How does an antibody hold a surface where charged side chains lie right beside aromatic rings? Charges need partners if they are to give up their water, while rings need close nonpolar contact. This mostly helical site on a molybdate transport system regulatory protein from Bacteroidota poses both problems to an antibody Fv. Every structure and outcome here is a computed prediction, and none comes from a binding measurement.

Target sequence: MKKSTVKLKSKLWIEINGIKCFGPGPCTLLELIEETGSISQAAKKMNMSYKKAWEIVSRLNDVTGHQFVLSNTGGEHGGGSHISDKAKEMIRNYQHLQERLQGFLEREEGFIDI

Starting binder: VH: QVQLQESGPGLVKPSETLSLTCTVSGGSISRKGLLWGWIRQPPGKGLEWIGSILHDRFAEYNPSLKSRVTISVDTSKNQFSLKMNSMTAADTAVYYCARQSLRYDRRGRIAAAFTIDYWGQGTLVTVSS VL: QSALTQPPSVSGAPGQRVAISCTGSSATIGEENPVHWYQQLPRTAPKLLIYGNNQRPSGVPDRFSGSQSGTSASLVITGLQPEDEADYFCQSDDDSLIADVFGTGTKVTVL

In silico complex, binder last:
């Protein structure tokens, strides 16, 4: 009988007051905003509408009480944006937790014996 | 208090270009976080989104119309416009301009979502020879 | 297929319950694609009726309610009134087209 390969998969997201506000999508969006300097360009790179990208950022701001995306001097939203220190902190904390979660799941893969 | 008013010709000949303008009063078109859009409704039929634009002139268009549609903003006149090339009888419709804004509902699970909060009254555009 | 499909018409007597379905796909209806509903009274522009699947703006009677399950949404009118005779449209984002999409529309007739 062939031995099966078991891999444990997960999806980690953050809810604040019952509202899902951070996960893989928002994390990637914020990183792309910092890289491109533009919410619009970040959205395009993710095959996401500007409307949806703005909704993600606005939800983060509303539920956390912090501004995650800031305008650069001489720019408006969609051109001349960067992420705040709070956003950078959230990205780092989320990625650290994701790494720790994945490490735990890898150690537990033997628990599922098929 | 925000009002949108469409203006432009009611009759367009086949193959010609439609040009419509939406005049915004009671609010600024330059306000951050707003989308300004065009929606049409053929007589007796449903609504079709044409496209939307930000005050910084980034626009998104319905893919089925994208090749012949341009939306633009004139911040000095507080207006945005629709230009649609190569009109045919199938383009006969009531054309609405519209504003989308974020709606916040802290009681619900939707903390921020764009909805259309203001519509123009609509203008009928007939494509006929 | 990226369109949102609605029945062309539904009818009911005053006081009855009617339901309007909005059928989409994984690209148009789901956790990240809330459904909004617009009411269009005869010869008028549409107006927002329900947003975020199930939220009523101020001024909308509680006989209107919305829900979403899987790739479908529903608008329910209880206690149907003559003034509810109108066209009703669902709306969401289509992630595959990167576009706003409206449902095909449903005419509600009050008998």
């Amino acid at each position: 009988m062939k031995k099966s390969t078991v891999k444990l998969k997960s999806k980690l997201w953050i809810e604040i007051n019952g509202i899902k506000c951070f996960g893989p999508g928002p994390c990637t969006l914020l990183e792309l905003i910092e890289e491109t300097g533009s919410i619009s360009q970040a959205a395009k790179k993710m095959n996401m509408s500007y409307k949806k990208a703005w909704e993600i950022v606005s939800r983060l701001n509303d539920v956390t009480g912090h501004q995650f995306v800031l305008s650069n001097t001489g720019g408006e939203h969609g051109g001349g944006s960067h992420i705040s220190d709070k956003a950078k902190e959230m990205i780092r904390n989320y990625q650290h937790l994701q790494e720790r979660l994945q490490g735990f799941l890898e150690r537990e893969e033997g628990f599922i014996d098929i | 208090q925000v009002q949108l008013q469409e203006s432009g010709p009611g009759l367009v000949k086949p193959s010609e270009t439609l040009s419509l303008t939406c005049t915004v009063s009671g609010g600024s078109i330059s306000r951050k976080g707003l989308l300004w859009g065009w929606i049409r409704q053929p007589p007796g039929k449903g609504l079709e989104w044409i496209g939307s634009i930000l005050h910084d002139r980034f626009a998104e268009y319905n893919p089925s119309l994208k090749s012949r549609v341009t939306i633009s903003v004139d911040t000095s006149k507080n207006q945005f416009s629709l230009k649609m090339n190569s009109m045919t009888a199938a383009d006969t419709a009531v054309y609405y301009c519209a504003r989308q804004s974020l709606r916040y509902d802290r009681r619900g699970r939707i903390a921020a979502a764009f909805t259309i909060d203001y519509w123009g009254q609509g203008t009928l555009v007939t494509v006929s020879s | 297929q990226s369109a949102l499909t609605q029945p062309p018409s539904v009818s009911g007597a005053p006081g009855q319950r009617v339901a309007i379905s909005c059928t989409g796909s994984s690209a148009t209806i789901g956790e990240e694609n809330p459904v909004h509903w617009y009411q269009q009274l005869p010869r008028t522009a549409p107006k927002l009726l329900i947003y975020g699947n199930n939220q009523r703006p101020s001024g909308v009677p509680d006989r209107f309610s919305g829900s979403q399950s899987g790739t479908s949404a529903s608008l329910v009118i209880t206690g149907l009134q003559p003034e509810d005779e109108a066209d009703y449209f669902c709306q969401s984002d289509d992630d595959s087209l990167i576009a706003d999409v409206f449902g095909t529309g449903t005419k509600v007739t009050v008998l």

Numbering runs sequentially along each chain and follows no antibody scheme. Binder residues are marked heavy or light. Each design is compared with the parent sequence, meaning the best one so far.

At the start, acidic light-chain residues face target K20, K51 and K52. The heavy chain covers target Y50 and W54, and its CDR-H3 loop reaches along the helix to target D62.

## Design 1: heavy 54 and 106

Is the heavy L54→V + heavy R106→K variant predicted to bind more tightly than the parent sequence?

Result: No, predicted binding is essentially unchanged. The smaller valine still rests against target Y50, and heavy L35 now touches that ring too. Neither arginine nor lysine at heavy 106 has a lasting target contact. The hydrogen bond from heavy Q100 to target K51 disappears with no evident net cost. The edits are not kept.

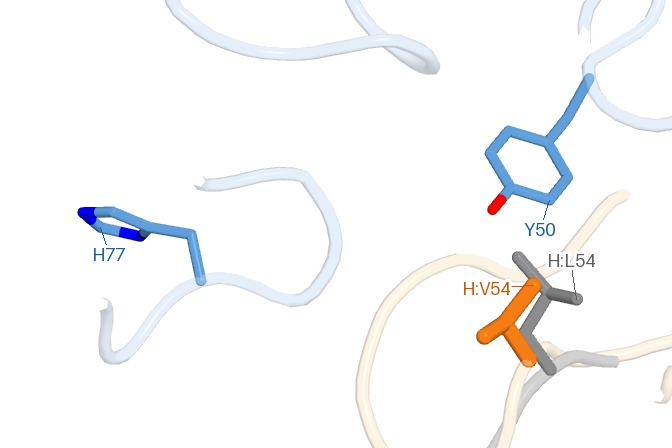
Heavy L54→V near target Y50 and H77, with the old side chain gray, the new one orange and target residues blue. Throughout, dashed lines are the polar contacts of just the one model drawn; the discussion ignores those that don't recur across predictions.

## Design 2: heavy 102

Would swapping the parent sequence for the heavy L102→M variant improve predicted binding?

Result: No, it is a predicted setback. Leucine lies against target W54, whereas methionine only grazes W54 and S58, and the binder shifts. Some contacts form elsewhere, but heavy F114 loses its hold on target E55 and heavy Q100 its bond to target K51. The flexible, unbranched methionine may seat this loop less well.

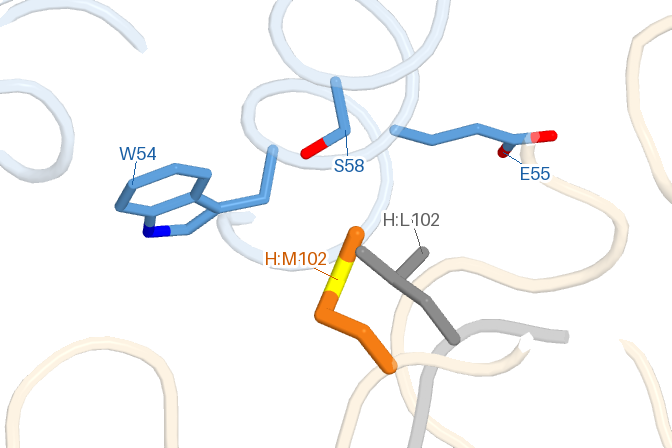
Heavy L102→M beside target W54, E55 and S58.

## Design 3: heavy 54 and light 100

Would heavy L54→R + light D100→E leave the binder holding the target any differently?

Result: Yes, more weakly in the prediction. Arginine keeps contact with target Y50 and adds a hydrogen bond to it. Glutamate preserves the salt bridge to target K51, although heavy Q100 loses its bond to that lysine. These contacts do not readily explain the decline, and neither edit can be singled out.

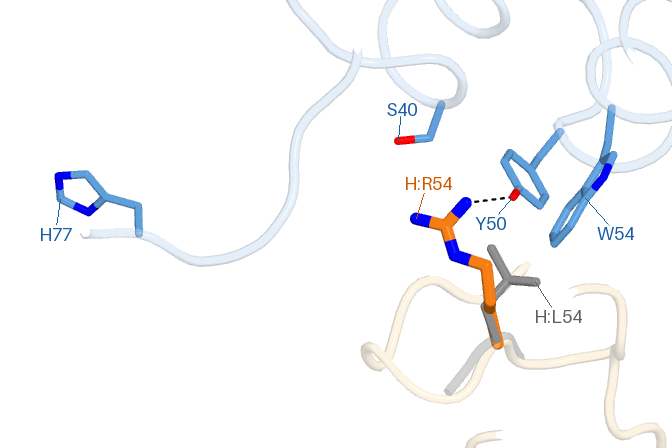
Heavy L54→R among target S40, Y50, W54 and H77.

## Design 4: heavy 56 and light 95

If heavy D56→I + light D95→Y were made, would predicted binding suffer?

Result: Yes, it would suffer badly. In the parent sequence, heavy D56 only brushes target H77 and G78, while light D95 forms a salt bridge with target K52. The variant cannot be placed reliably on the target, so its contacts are unknown. Removing two acids opposite a lysine-rich surface is a plausible cause, but their shares cannot be separated.

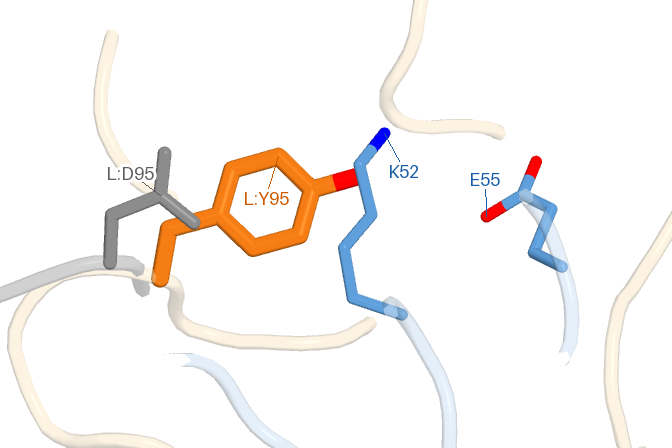
Light D95→Y with target K52 and E55.

## Design 5: light 100

Does light D100→I weaken or strengthen the binder's predicted grip?

Result: It weakens the predicted grip greatly. The aspartate in CDR-L3 forms a salt bridge with target K51, and with isoleucine there no dependable model of the complex emerges. This edit stands alone, so the loss belongs to this position. Target K51 is enclosed by both chains and probably needs the countercharge, which a hydrocarbon cannot supply.

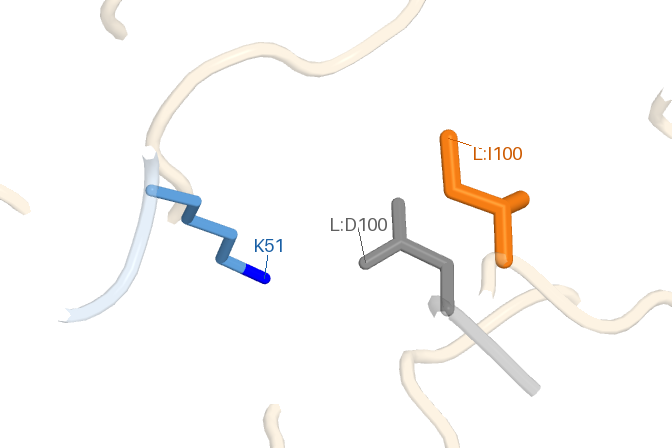
Light D100→I with target K51.

## Design 6: heavy 58 and light 95

Is the heavy F58→N + light D95→E variant expected to bind more tightly than the parent sequence?

Result: Yes, it is predicted to bind more tightly. Asparagine gives up the phenylalanine's contact with target Y50, stays against target S40 and hydrogen-bonds to target K44. Glutamate keeps the salt bridge to target K52.

Elsewhere, heavy D56 gains a hydrogen bond to target S40, and heavy I110 settles against target D62 and V63. Heavy L102 and heavy Y104 loosen from target W54 and D62, respectively. The gain may come from this wider resettling and cannot be assigned to either edit. Both enter the parent sequence.

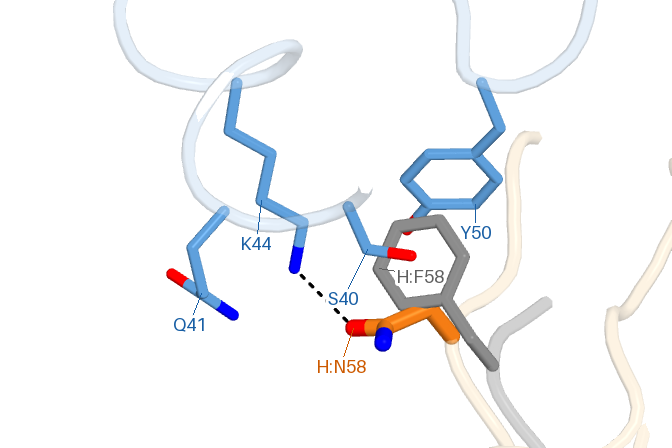
Heavy F58→N near target S40, Q41, K44 and Y50.

## Design 7: light 32

Would replacing the parent sequence with the light E32→Y variant improve the modelled binding?

Result: No, the model shows a setback. Glutamate forms a salt bridge with target K20. Tyrosine instead hydrogen-bonds to that residue's backbone and lies against target K20 and R59. Heavy R106 gains a salt bridge to target D62, but heavy A111 loses contacts with target S58 and D62. The neutral ring seems a poor trade for an acid facing this lysine.

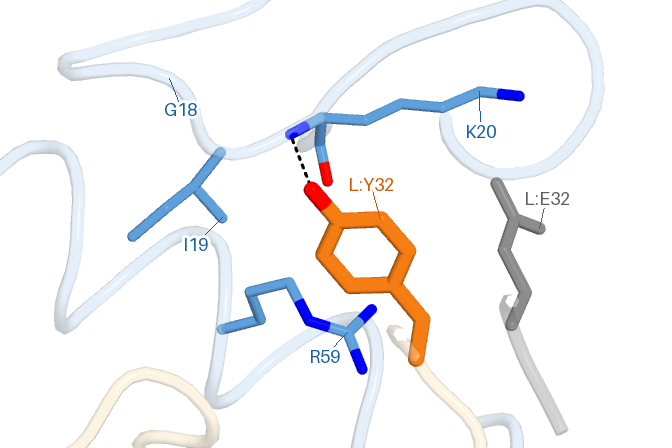
Light E32→Y near target I19, K20 and R59.

## Design 8: heavy 104

Would heavy Y104→K make any difference to predicted binding?

Result: Yes, the binder is predicted to hold more strongly. Tyrosine only skims target D62, while lysine forms a salt bridge with it. Heavy A111 also gains contact with target R59. This stretch of helix presents an acid, so the matching positive charge is the likely source of the gain. The edit joins the parent sequence.

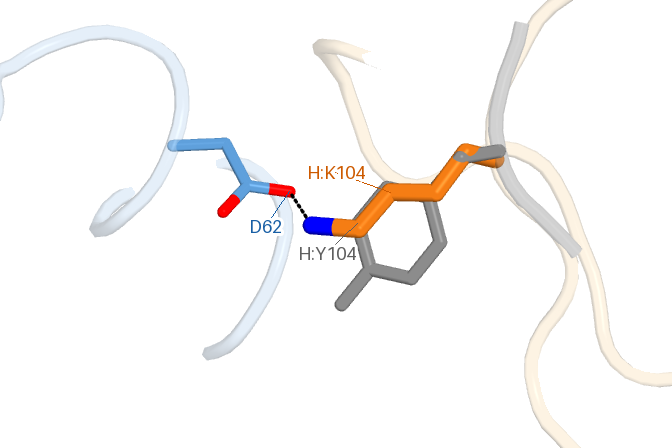
Heavy Y104→K opposite target D62.

## Design 9: light 34

If light P34→Y were made, would predicted binding suffer?

Result: Yes, severely. The proline in CDR-L1 has no persistent target contact, and tyrosine makes only glancing ones with target E55 and R59. The losses appear on the other chain: heavy K32 loses its hydrogen bond to target S71, and heavy I110 leaves target I19 and D62. Proline may be shaping its loop, or the larger ring may crowd its neighbours.

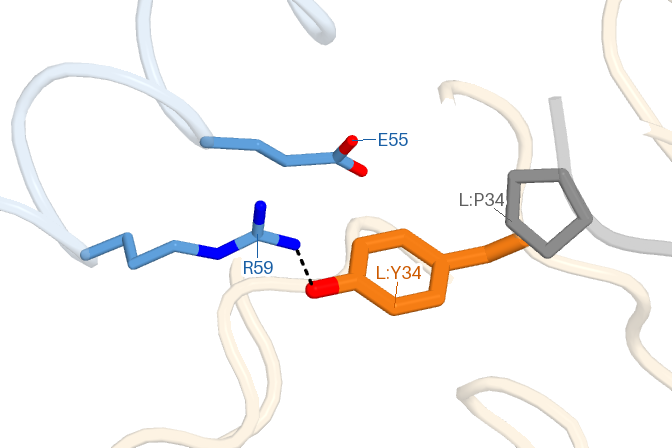
Light P34→Y near target E55 and R59.

## Design 10: heavy 57 and 58

Does heavy R57→G + heavy N58→F weaken or strengthen the expected grip on the target?

Result: It weakens the expected grip. Heavy 57 has no stable target contact in either form. The restored phenylalanine touches target S40 but cannot make the hydrogen bond that asparagine offers it in the current parent sequence. Heavy D56 also loses its bond to target S40, and heavy A111 loosens from target S58 and R59. Glycine could make CDR-H2 too flexible, so the ring alone cannot be blamed.

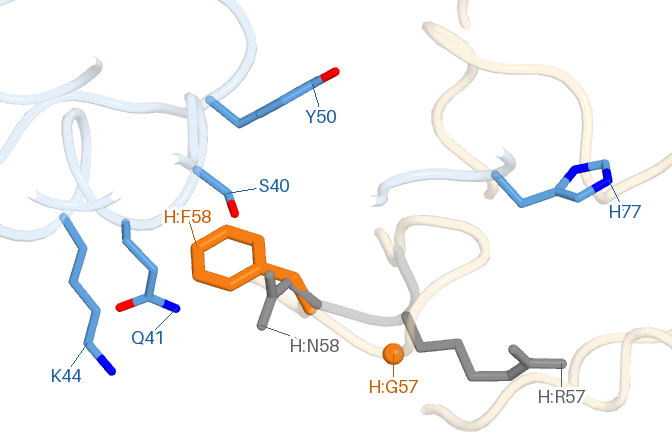
Heavy N58→F + heavy R57→G near target S40, K44 and Y50.

## Design 11: heavy 58 and 112

Is the heavy N58→Y + heavy A112→V variant predicted to bind more tightly than the parent sequence?

Result: Yes, tighter binding is predicted. Tyrosine rests against target S40, although the hydrogen bonds to that serine from heavy 58 and heavy D56 both vanish. Valine keeps the backbone hydrogen bond that alanine makes to target R59.

The contacts do not account for the gain. They do suggest that the hydrogen bonds to target S40 are dispensable, and that losing them need not be what hurt the previous design. Both edits are carried forward.

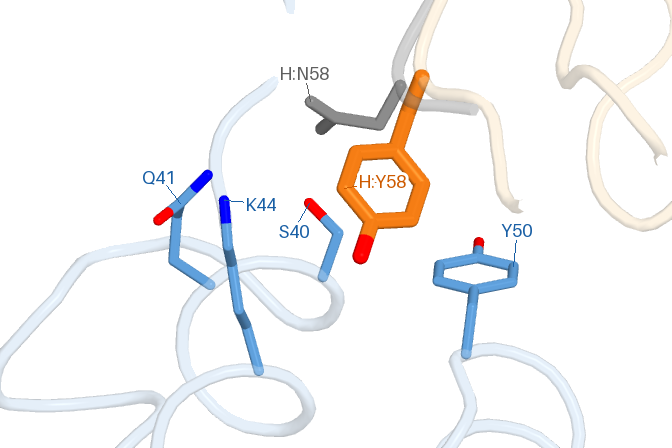
Heavy N58→Y near target S40, Q41, K44 and Y50.

## Design 12: heavy 100 and 109

Would trading the parent sequence for the heavy Q100→Y + heavy R109→K variant improve predicted binding?

Result: No, it is a lateral move in the prediction. Tyrosine replaces the glutamine's hydrogen bond to target K51 with a faint contact. Heavy 109 stays at the fringe of target D62 with either basic side chain. As in design 1, the glutamine's bond appears expendable, perhaps because light-chain acids already satisfy the lysine. The edits are not kept.

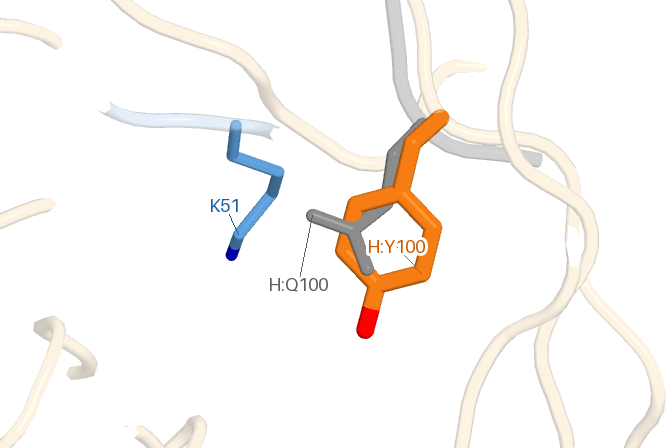
Heavy Q100→Y beside target K51.

## Design 13: heavy 102 and light 95

Would heavy L102→P + light E95→D leave the binder holding the target any differently?

Result: Yes, it is predicted to hold more weakly. Both positions look better locally. Proline lies against target W54, which leucine by now only brushes, and aspartate restores a salt bridge to target K52 that glutamate no longer makes. However, heavy A111 and heavy V112 lose their backbone hydrogen bonds to target R59. Proline may bend CDR-H3 away from that arginine, though the paired edits leave this uncertain.

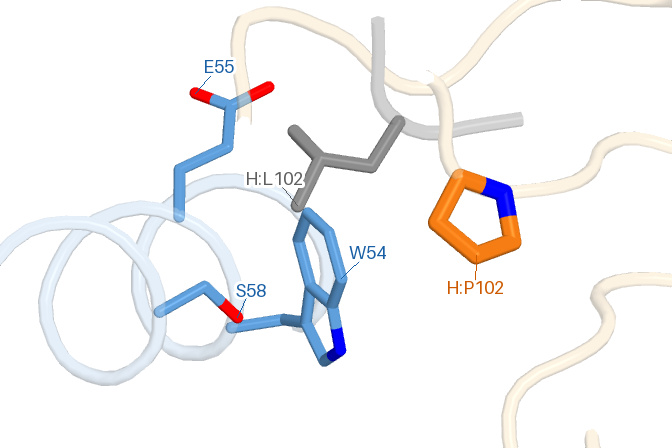
Heavy L102→P beside target W54, E55 and S58.

## Design 14: heavy 114

If heavy F114→R were made, would predicted binding suffer?

Result: Yes, by a large margin. Phenylalanine fits against target K51, W54 and E55, and its backbone hydrogen-bonds to E55. Arginine retains only the contact with K51, and the binder shifts. Heavy L35 and heavy Q100 lose target K51, and heavy I110 loses target I19, despite some gains around target S40, K44 and Y50. The ring probably anchors the loop, while arginine fits poorly and brings a positive charge up to a lysine.

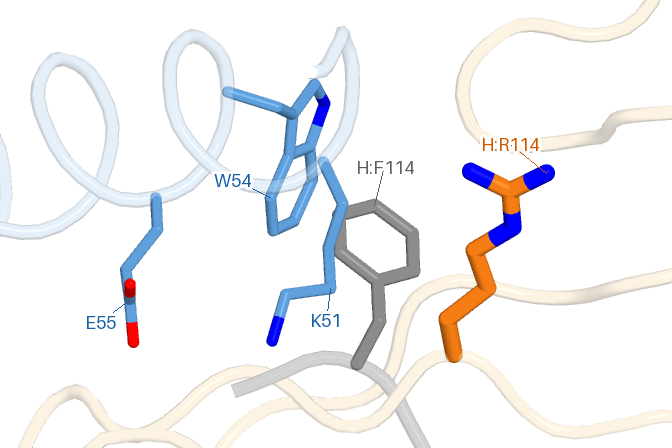
Heavy F114→R with target K51, W54 and E55.

## What the predictions favor

The best sequence is design 11, predicted to bind far better than the start and with a confidently modelled interface. Relative to the start, it carries heavy F58→Y + heavy Y104→K + heavy A112→V + light D95→E.

Final binder: VH: QVQLQESGPGLVKPSETLSLTCTVSGGSISRKGLLWGWIRQPPGKGLEWIGSILHDRYAEYNPSLKSRVTISVDTSKNQFSLKMNSMTAADTAVYYCARQSLRKDRRGRIAVAFTIDYWGQGTLVTVSS VL: QSALTQPPSVSGAPGQRVAISCTGSSATIGEENPVHWYQQLPRTAPKLLIYGNNQRPSGVPDRFSGSQSGTSASLVITGLQPEDEADYFCQSDDESLIADVFGTGTKVTVL

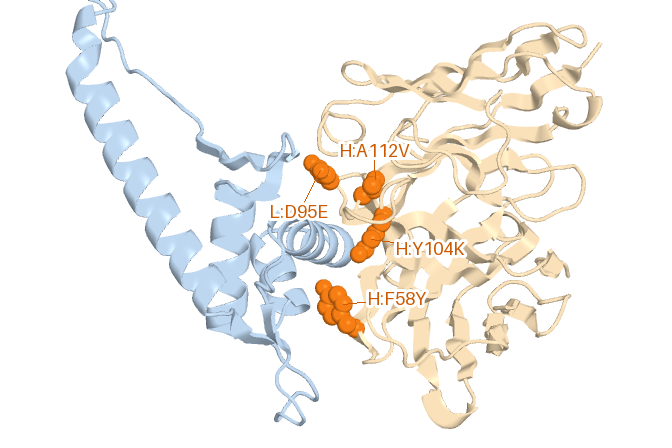
The final complex, with the target pale blue, the binder pale orange and side chains that differ from the start shown as orange spheres.

The predictions favor charges matched to each part of the site: an acid at light 100 for target K51, an acid at light 32 for target K20, and lysine at heavy 104 for target D62. Light D93 also pairs with target K51 but is untested.

They also favor phenylalanine at heavy 114, against target K51, W54 and E55. Heavy I110, A111 and V112 extend the interface along target S58 to V63, partly through backbone hydrogen bonds, while heavy L35 and L54 cover target Y50. Heavy Y58, heavy V112 and light E95 belong to the best design, but none is tested alone.

The changes to avoid are uncharged replacements for light D100 or E32, arginine at heavy 114, methionine at heavy 102 and tyrosine in place of light P34. An added local contact is a poor guide by itself, since several designs gain one, loosen CDR-H3 elsewhere and are predicted to bind more weakly.